Mutational analysis of a minibinder against a cathepsin propeptide inhibitor domain protein

Target sequence: MTAMAKNLEKKPEIYDNNDGNVDKDWKDWKTKHGKSYNTPEEEEKRKNAWLETRVRVTEHNKKYLDGKETYSQAANQFADLLPGEGPPTGLIMPK

Starting binder sequence: GSEKRVILKLGDAVIEFDKEEGIVTIEPGPESGAPFNPEMRAPKDSGDREKFKKALRKMVEAFLKEYKKYSPEEYDVDEVVDELMDKIYQ

This is the structural model for those sequences.
Amino acid sequence: MTAMAKNLEKKPEIYDNNDGNVDKDWKDWKTKHGKSYNTPEEEEKRKNAWLETRVRVTEHNKKYLDGKETYSQAANQFADLLPGEGPPTGLIMPK
Amino acid sequence: GSEKRVILKLGDAVIEFDKEEGIVTIEPGPESGAPFNPEMRAPKDSGDREKFKKALRKMVEAFLKEYKKYSPEEYDVDEVVDELMDKIYQ
Repeated sequence: MTAMAKNLEKKPEIYDNNDGNVDKDWKDWKTKHGKSYNTPEEEEKRKNAWLETRVRVTEHNKKYLDGKETYSQAANQFADLLPGEGPPTGLIMPK
Repeated sequence: GSEKRVILKLGDAVIEFDKEEGIVTIEPGPESGAPFNPEMRAPKDSGDREKFKKALRKMVEAFLKEYKKYSPEEYDVDEVVDELMDKIYQ
């Protein structure tokens, strides 16, 4: 019997994009991060990117729970970034 | 909760350390997005610090690879890791 690590206190994010909660989760996520989009077509692209981020985070965190990765990940306000897109900060470069 | 402390800045991304919980988190800033925040636990036992340093290096390197997609700033992974170890274990 293996004792679980102290990580049980803060469970890593594990998502299931097929559990029937995606639309509710998307609405909640947009509200939490103040997201709005100009067109339904843009929103669909952003939602798909967000779904992909959830897959990436979940796959990484499953490896973390299985002891195959040493750190966990949490999705954040940039979870809807399109592939190859920088956030606006890519245009606001000079520090 | 316990109090998190910023221990290093990488552009507008920050690395925070919660000394009470022993948690290190990398948080992208509003201008340097990556879609997720890496997080790991720093051991209190000195016997585990070299293993932790290697794991920390892996996390920092993975983050900087993702971060470079959004920021032109360059960082030396080993210098970042050394500074983090100093700040975490002072």

The target was a cathepsin propeptide inhibitor domain-containing protein from eels (Anguilliformes), and the binder was a 90-residue minibinder. All structures and binding outcomes were computed, and none was measured experimentally.

The site centred on target strand S72–A75, which paired with binder strand 4 through backbone hydrogen bonds. The preceding binder loop met target T53, N76 and F78, while binder helix 1 reached target R56, T70, Y71 and P87. All mutations were in the binder. Each variant was built on and compared with the reference, the best design up to that point.

Variant 1. A34→K/P72→R changed two loop residues: A34 made a backbone hydrogen bond to target N76, and P72 had no stable target contact. The predicted outcome was a large loss of affinity. The complex could not be modelled reliably. A lysine near target R56 may have been repelled, but neither mutation was tested alone.

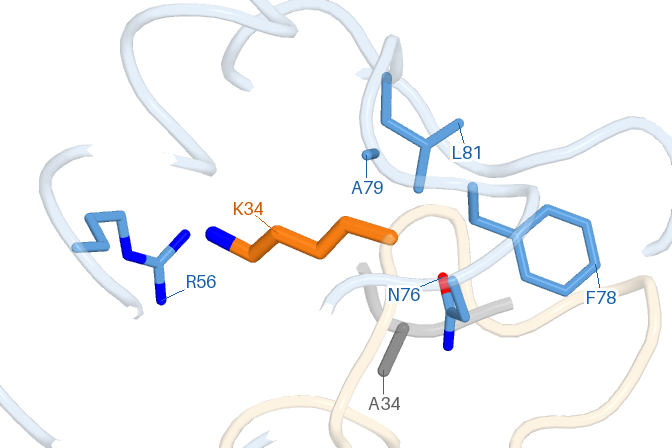
A34→K overlaid on the reference pose near target R56, N76 and F78, with the old side chain gray, the new one orange and target residues blue. The close-ups each come from a single predicted structure, whose polar contacts are dashed; the text counts only contacts that most of the models share.

Variant 2. E31→H replaced a loop glutamate that only grazed target P87 and T89. Predicted affinity held, and the reference was kept. H31 rested against target G90, a contact probably too peripheral to matter.

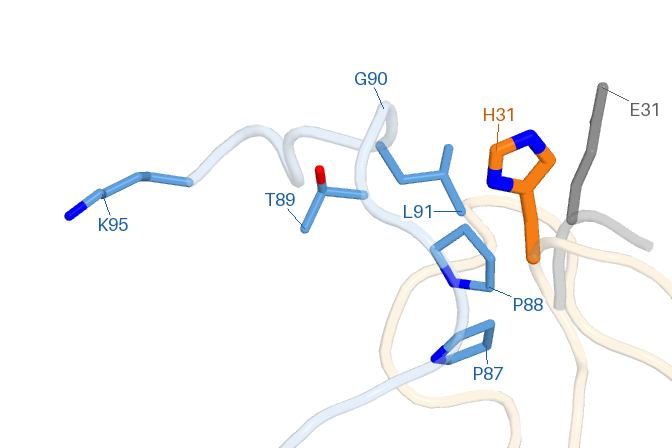
E31→H with target P87, T89 and G90.

Variant 3. E31→T/A34→Y changed the same glutamate and the alanine bonded to target N76. Modelled binding was preserved, and the reference stayed. T31 brushed target P87, and Y34 kept the backbone bond. Binder P35 and F36 gained packing against target F78 and T53, respectively, without evident benefit.

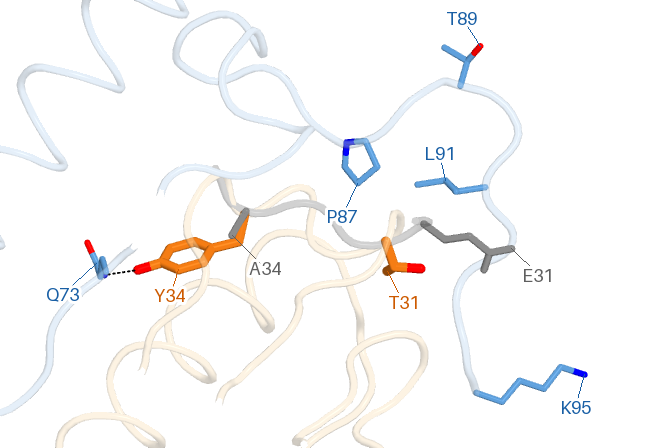
E31→T/A34→Y with target Q73, P87 and T89.

Variant 4. D12→P/E31→R/A55→R altered a loop aspartate with no lasting target contact, the peripheral glutamate, and a helix 1 alanine lying against target T70. The prediction was a loss of affinity. No dependable binding geometry emerged, so contacts could not identify the cause.

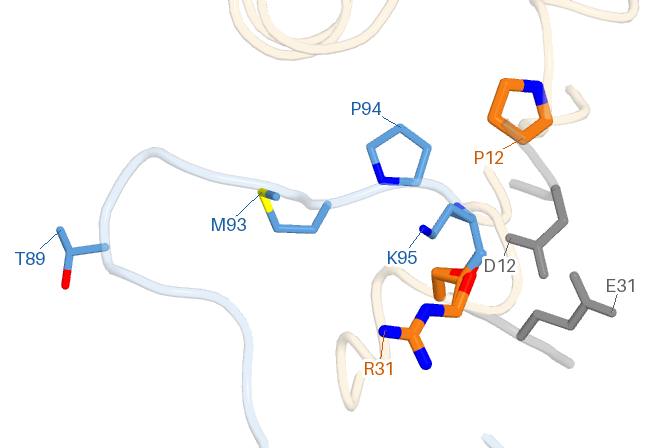
D12→P/E31→R with target T89, M93, P94 and K95.

Variant 5. N37→G removed a strand 4 asparagine that paired with the backbone of target A74 and hydrogen-bonded to target N76. As a result, predicted affinity decreased. The binder's placement became uncertain. Glycine has no side chain to bond with and favors strands poorly, so it probably loosened the pairing.

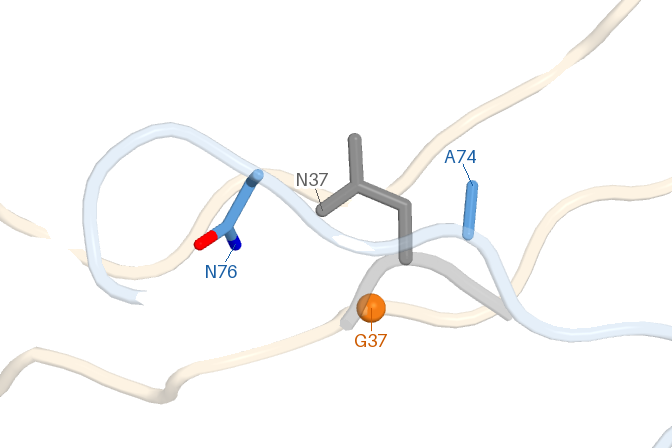
N37→G with target A74 and N76.

Variant 6. D12→F/F36→D/K58→Q changed the noncontacting D12, a strand 4 phenylalanine packed against target Q73, and a helix 1 lysine that skimmed target K68. Computed binding was impaired. No reliable complex was obtained. Exchanging an interface aromatic ring for a charge was a plausible cause, although it was not isolated.

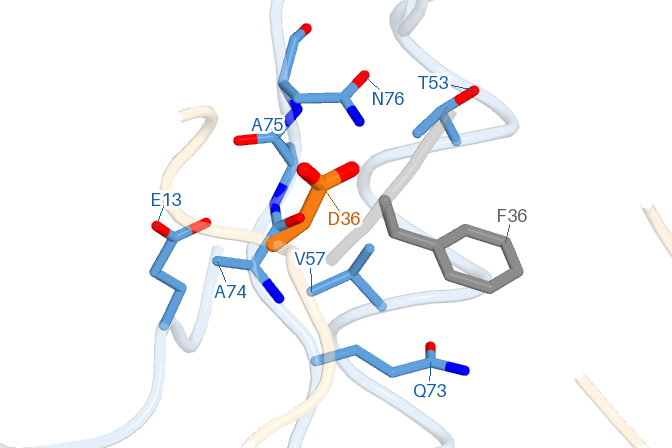
F36→D overlaid on the reference pose, with target T53, V57 and Q73.

Variant 7. A34→L enlarged the loop alanine whose backbone bonded to target N76. The predicted outcome was a large gain of affinity, and this variant became the reference. L34 kept that bond, binder P35 gained packing against target A79, and binder F36 gained a backbone hydrogen bond to target N76. Binder E39 stopped packing against target K10. Leucine added no target contact of its own, so it may have acted by settling the loop.

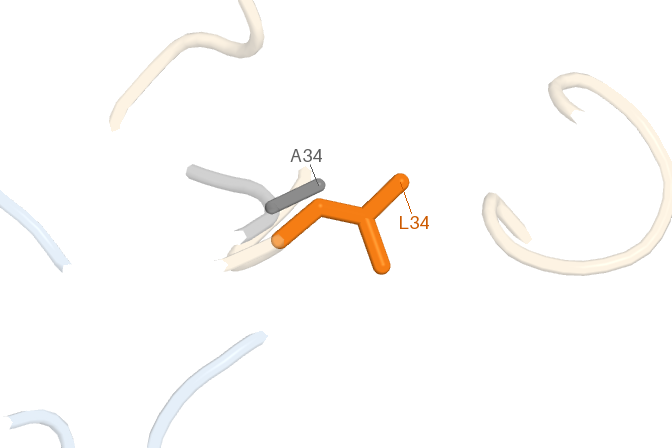
A34→L, with no target residue near enough to be drawn.

Variant 8. N37→D/A55→L replaced the asparagine bonded to target A74 and N76, and the alanine that now both touched and backbone-bonded to target T70. As a result, predicted affinity decreased sharply. D37 kept its hydrogen bonds but lost packing against target N76, while L55 kept its packing but lost the bond. The cost of partly burying a charge at position 37 was one possible explanation.

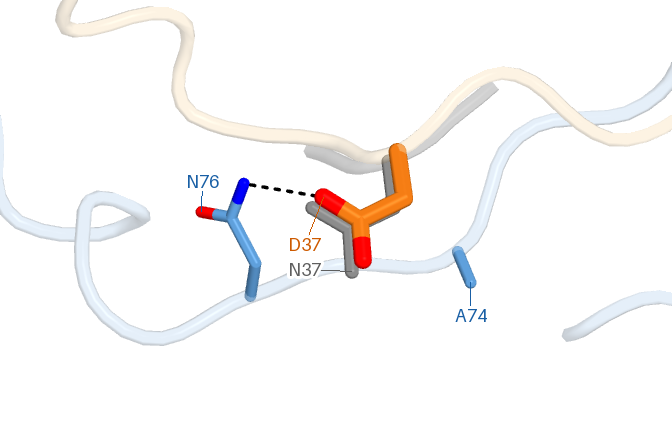
N37→D with target A74 and N76.

Variant 9. G29→W replaced a loop glycine in marginal contact with target F78. Modelled binding was severely impaired. W29 found no stable partner, and the binder shifted. Binder E39 gained packing against target A74, but binder P35 left target A79, and the backbone bonds from binder F36 and A55 to target N76 and T70 disappeared. The loop probably depended on glycine's small size or backbone freedom.

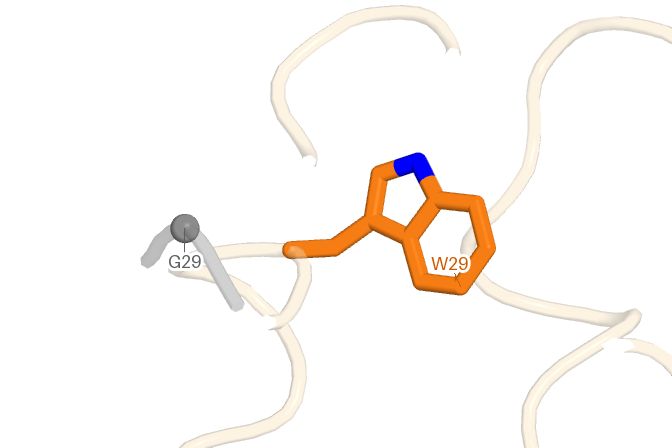
G29→W with the earlier binder overlaid on the new pose, and no target residue near enough to be drawn.

Variant 10. P38→F/E39→K changed strand 4, where P38 lay against target Y71, and E39 formed a salt bridge with target K10 and paired with the backbone of target S72. The prediction was a gain of affinity, and both mutations entered the reference. F38 packed against target Y71, while K39 kept the pairing and formed a salt bridge with target E9 instead. Aromatic packing, a more regular strand without proline, or the new charge pair could have contributed.

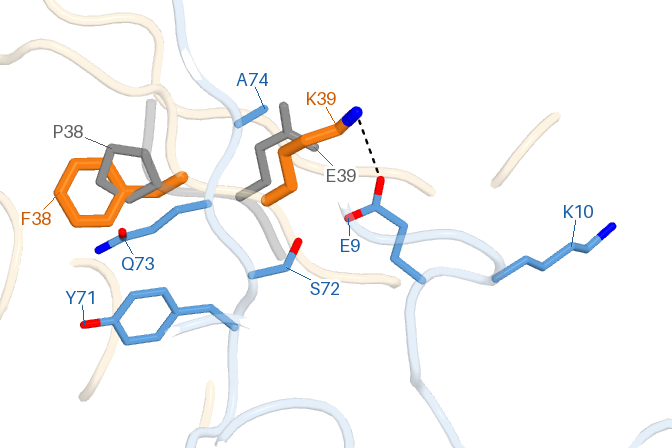
P38→F/E39→K with target E9, K10, Y71 and S72.

Variant 11. A55→L/P72→G/Y75→F changed the alanine beside target T70 and two loop residues without persistent target contacts. Predicted affinity increased, and all three were carried forward. L55 packed against target T70 without the backbone bond. Binder F36 and F38 gained packing against target R56 and Q73, respectively, and binder E66 regained its original salt bridge with target R56. Binder F36 lost its bond to target N76, and binder K39 its bridge to target E9. No single mutation could be credited, but the tolerance of L55 here pointed to N37→D as the likelier liability in variant 8.

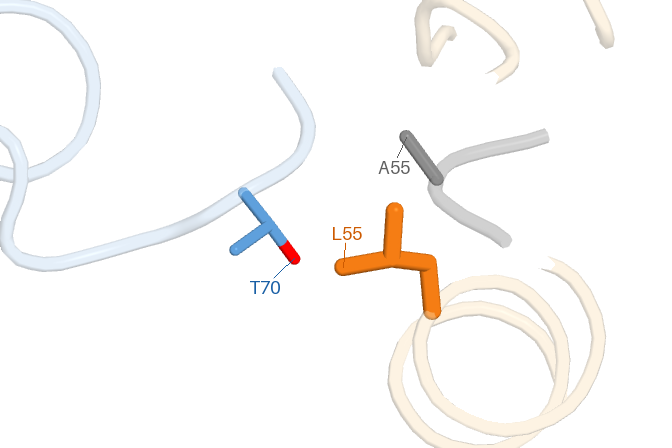
A55→L with target T70.

Variant 12. K39→V/A62→D replaced the lysine paired with the backbone of target S72 and a helix 1 alanine touching target Y71. Computed binding was preserved, leaving the reference unchanged. V39 kept the pairing. D62 packed against and hydrogen-bonded to target Y71 but sat near the like charge of target E69. Binder P30 gained contact with target P87, binder F38 left target Q73, and binder Y70 traded target R56 and L82 for G84. These changes may have cancelled out.

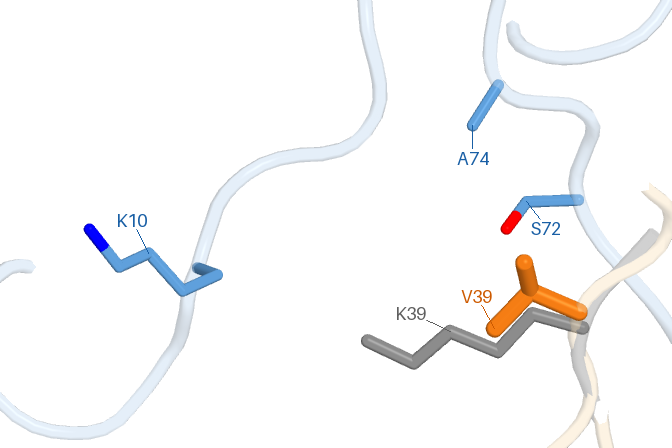
K39→V with target K10, S72 and A74.

Variant 13. P30→W/S32→Q changed a loop proline resting on target F78 and a serine that brushed target G86. The predicted outcome was a loss of affinity. W30 reached target F78 and T89, Q32 made no stable contact, and binder F38 lost its packing against target Q73. Reduced loop rigidity may have outweighed the broader tryptophan contact.

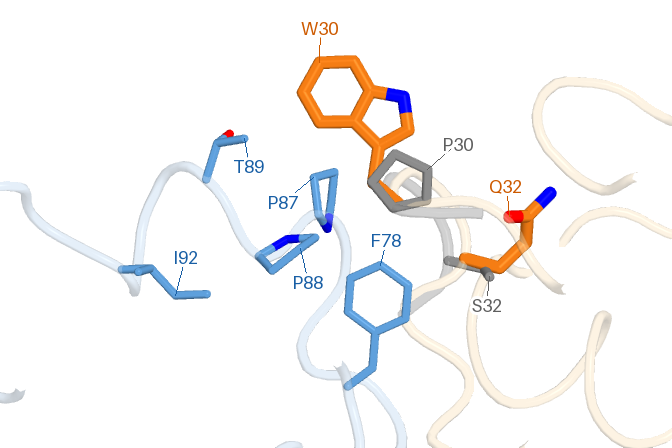
P30→W/S32→Q with target F78, P87 and T89.

Variant 14. P35→I/L55→I/A62→L altered three interface residues. P35 lay against target T53 and A79 and paired with the backbone of target N76, while L55 and A62 touched target T70 and Y71, respectively. As a result of these mutations, predicted affinity decreased steeply. The binder could not be placed with confidence. Loss of proline's constraint, β-branching in the helix and crowding at target Y71 were all possible causes.

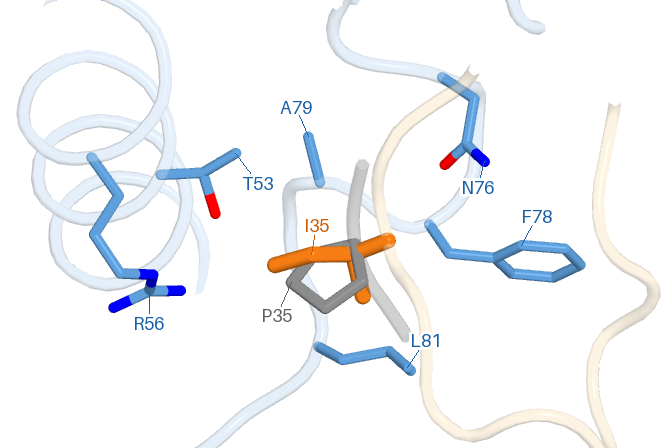
P35→I with target T53, N76 and A79.

Variant 15. K39→S shortened the residue paired with the backbone of target S72. Modelled binding was preserved, and the reference was retained. S39 kept the pairing, suggesting that the lysine side chain was dispensable here and that F38 may have mattered more in variant 10.

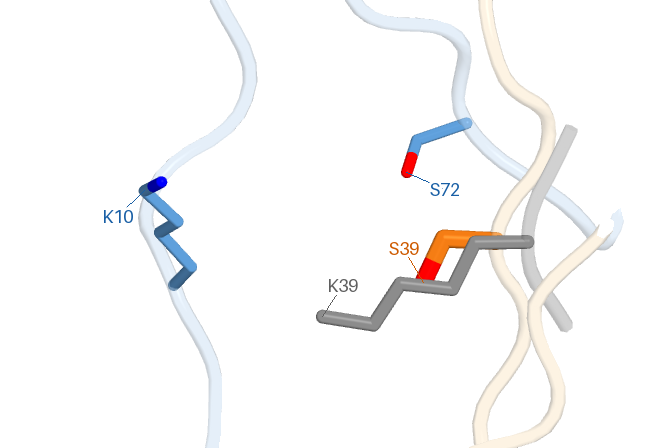
K39→S with target K10 and S72.

Variant 16. L34→A/F38→P restored two starting residues, where L34 made a backbone bond to target N76 and F38 lay against target Y71 and Q73. The prediction was a large loss of affinity. A34 and P38 kept the same partners, so the contacts did not explain the result. Its direction agreed with variants 7 and 10.

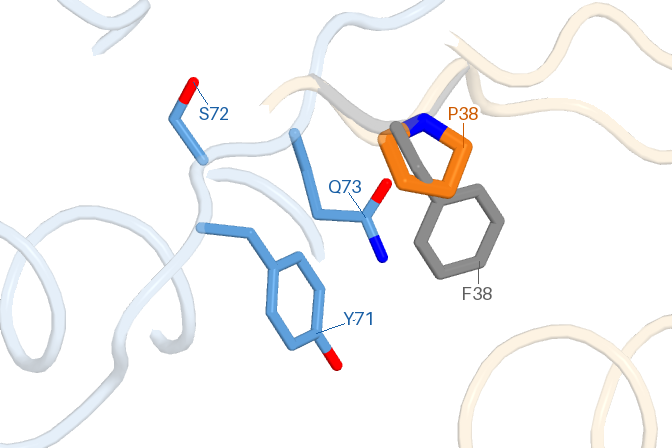
F38→P with target Y71, S72 and Q73.

Variant 17. P35→Q/K44→M replaced the proline touching target T53, N76 and A79, and a loop lysine with no consistent target contact. Predicted affinity decreased greatly. Q35 kept the backbone bond but left target T53, lying against target F78, A79 and L81. The binder shifted, and its F36 and E66 lost target R56 while its F38 lost target Q73. Together with variant 14, this suggested that proline held the loop in position, although it was never mutated alone.

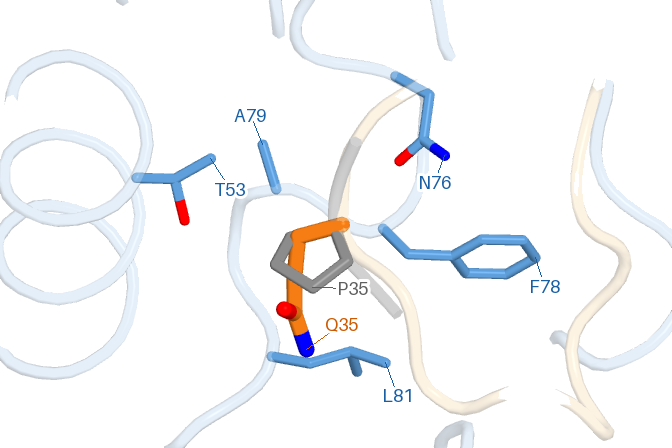
P35→Q with target T53, N76, F78, A79 and L81.

The best design was variant 11, carrying A34→L/P38→F/E39→K/A55→L/P72→G/Y75→F relative to the start. Its predicted binding was far better than that of the starting design, and its interface was modelled with confidence.

Final binder sequence: GSEKRVILKLGDAVIEFDKEEGIVTIEPGPESGLPFNFKMRAPKDSGDREKFKKLLRKMVEAFLKEYKKYSGEEFDVDEVVDELMDKIYQ

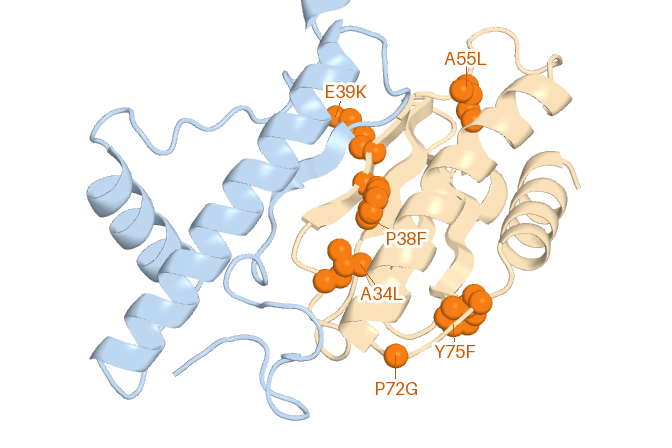
The final complex, with the target pale blue, the binder pale orange and the side chains that differ from the start as orange spheres.

Overall, the predictions favored a binder whose backbone paired with target N76, A74 and S72 through positions 35, 37 and 39. Along this segment they favored leucine at 34, the only substitution that helped when tested alone, then proline at 35 and a neutral, hydrogen-bonding asparagine at 37. Aromatic rings appeared to suit position 36, against target R56, V57 and Q73, and position 38, against target Y71 and Q73. Binder positions 31 and 39 tolerated several side chains.

Around the strand, the favored model covered target T70 and Y71 with nonpolar binder residues M40, L55, M59 and A62, and placed binder P30 against target F78. Binder E66 and Y70 engaged target R56, and binder R41 paired with target E9, although these three binder positions were never varied. The predictions argued against a bulky residue at 29 and glycine at 37. Less directly, from combined mutations, they also disfavored lysine at 34, aspartate at 36 or 37, proline at 38, and replacement of the prolines at 30 and 35.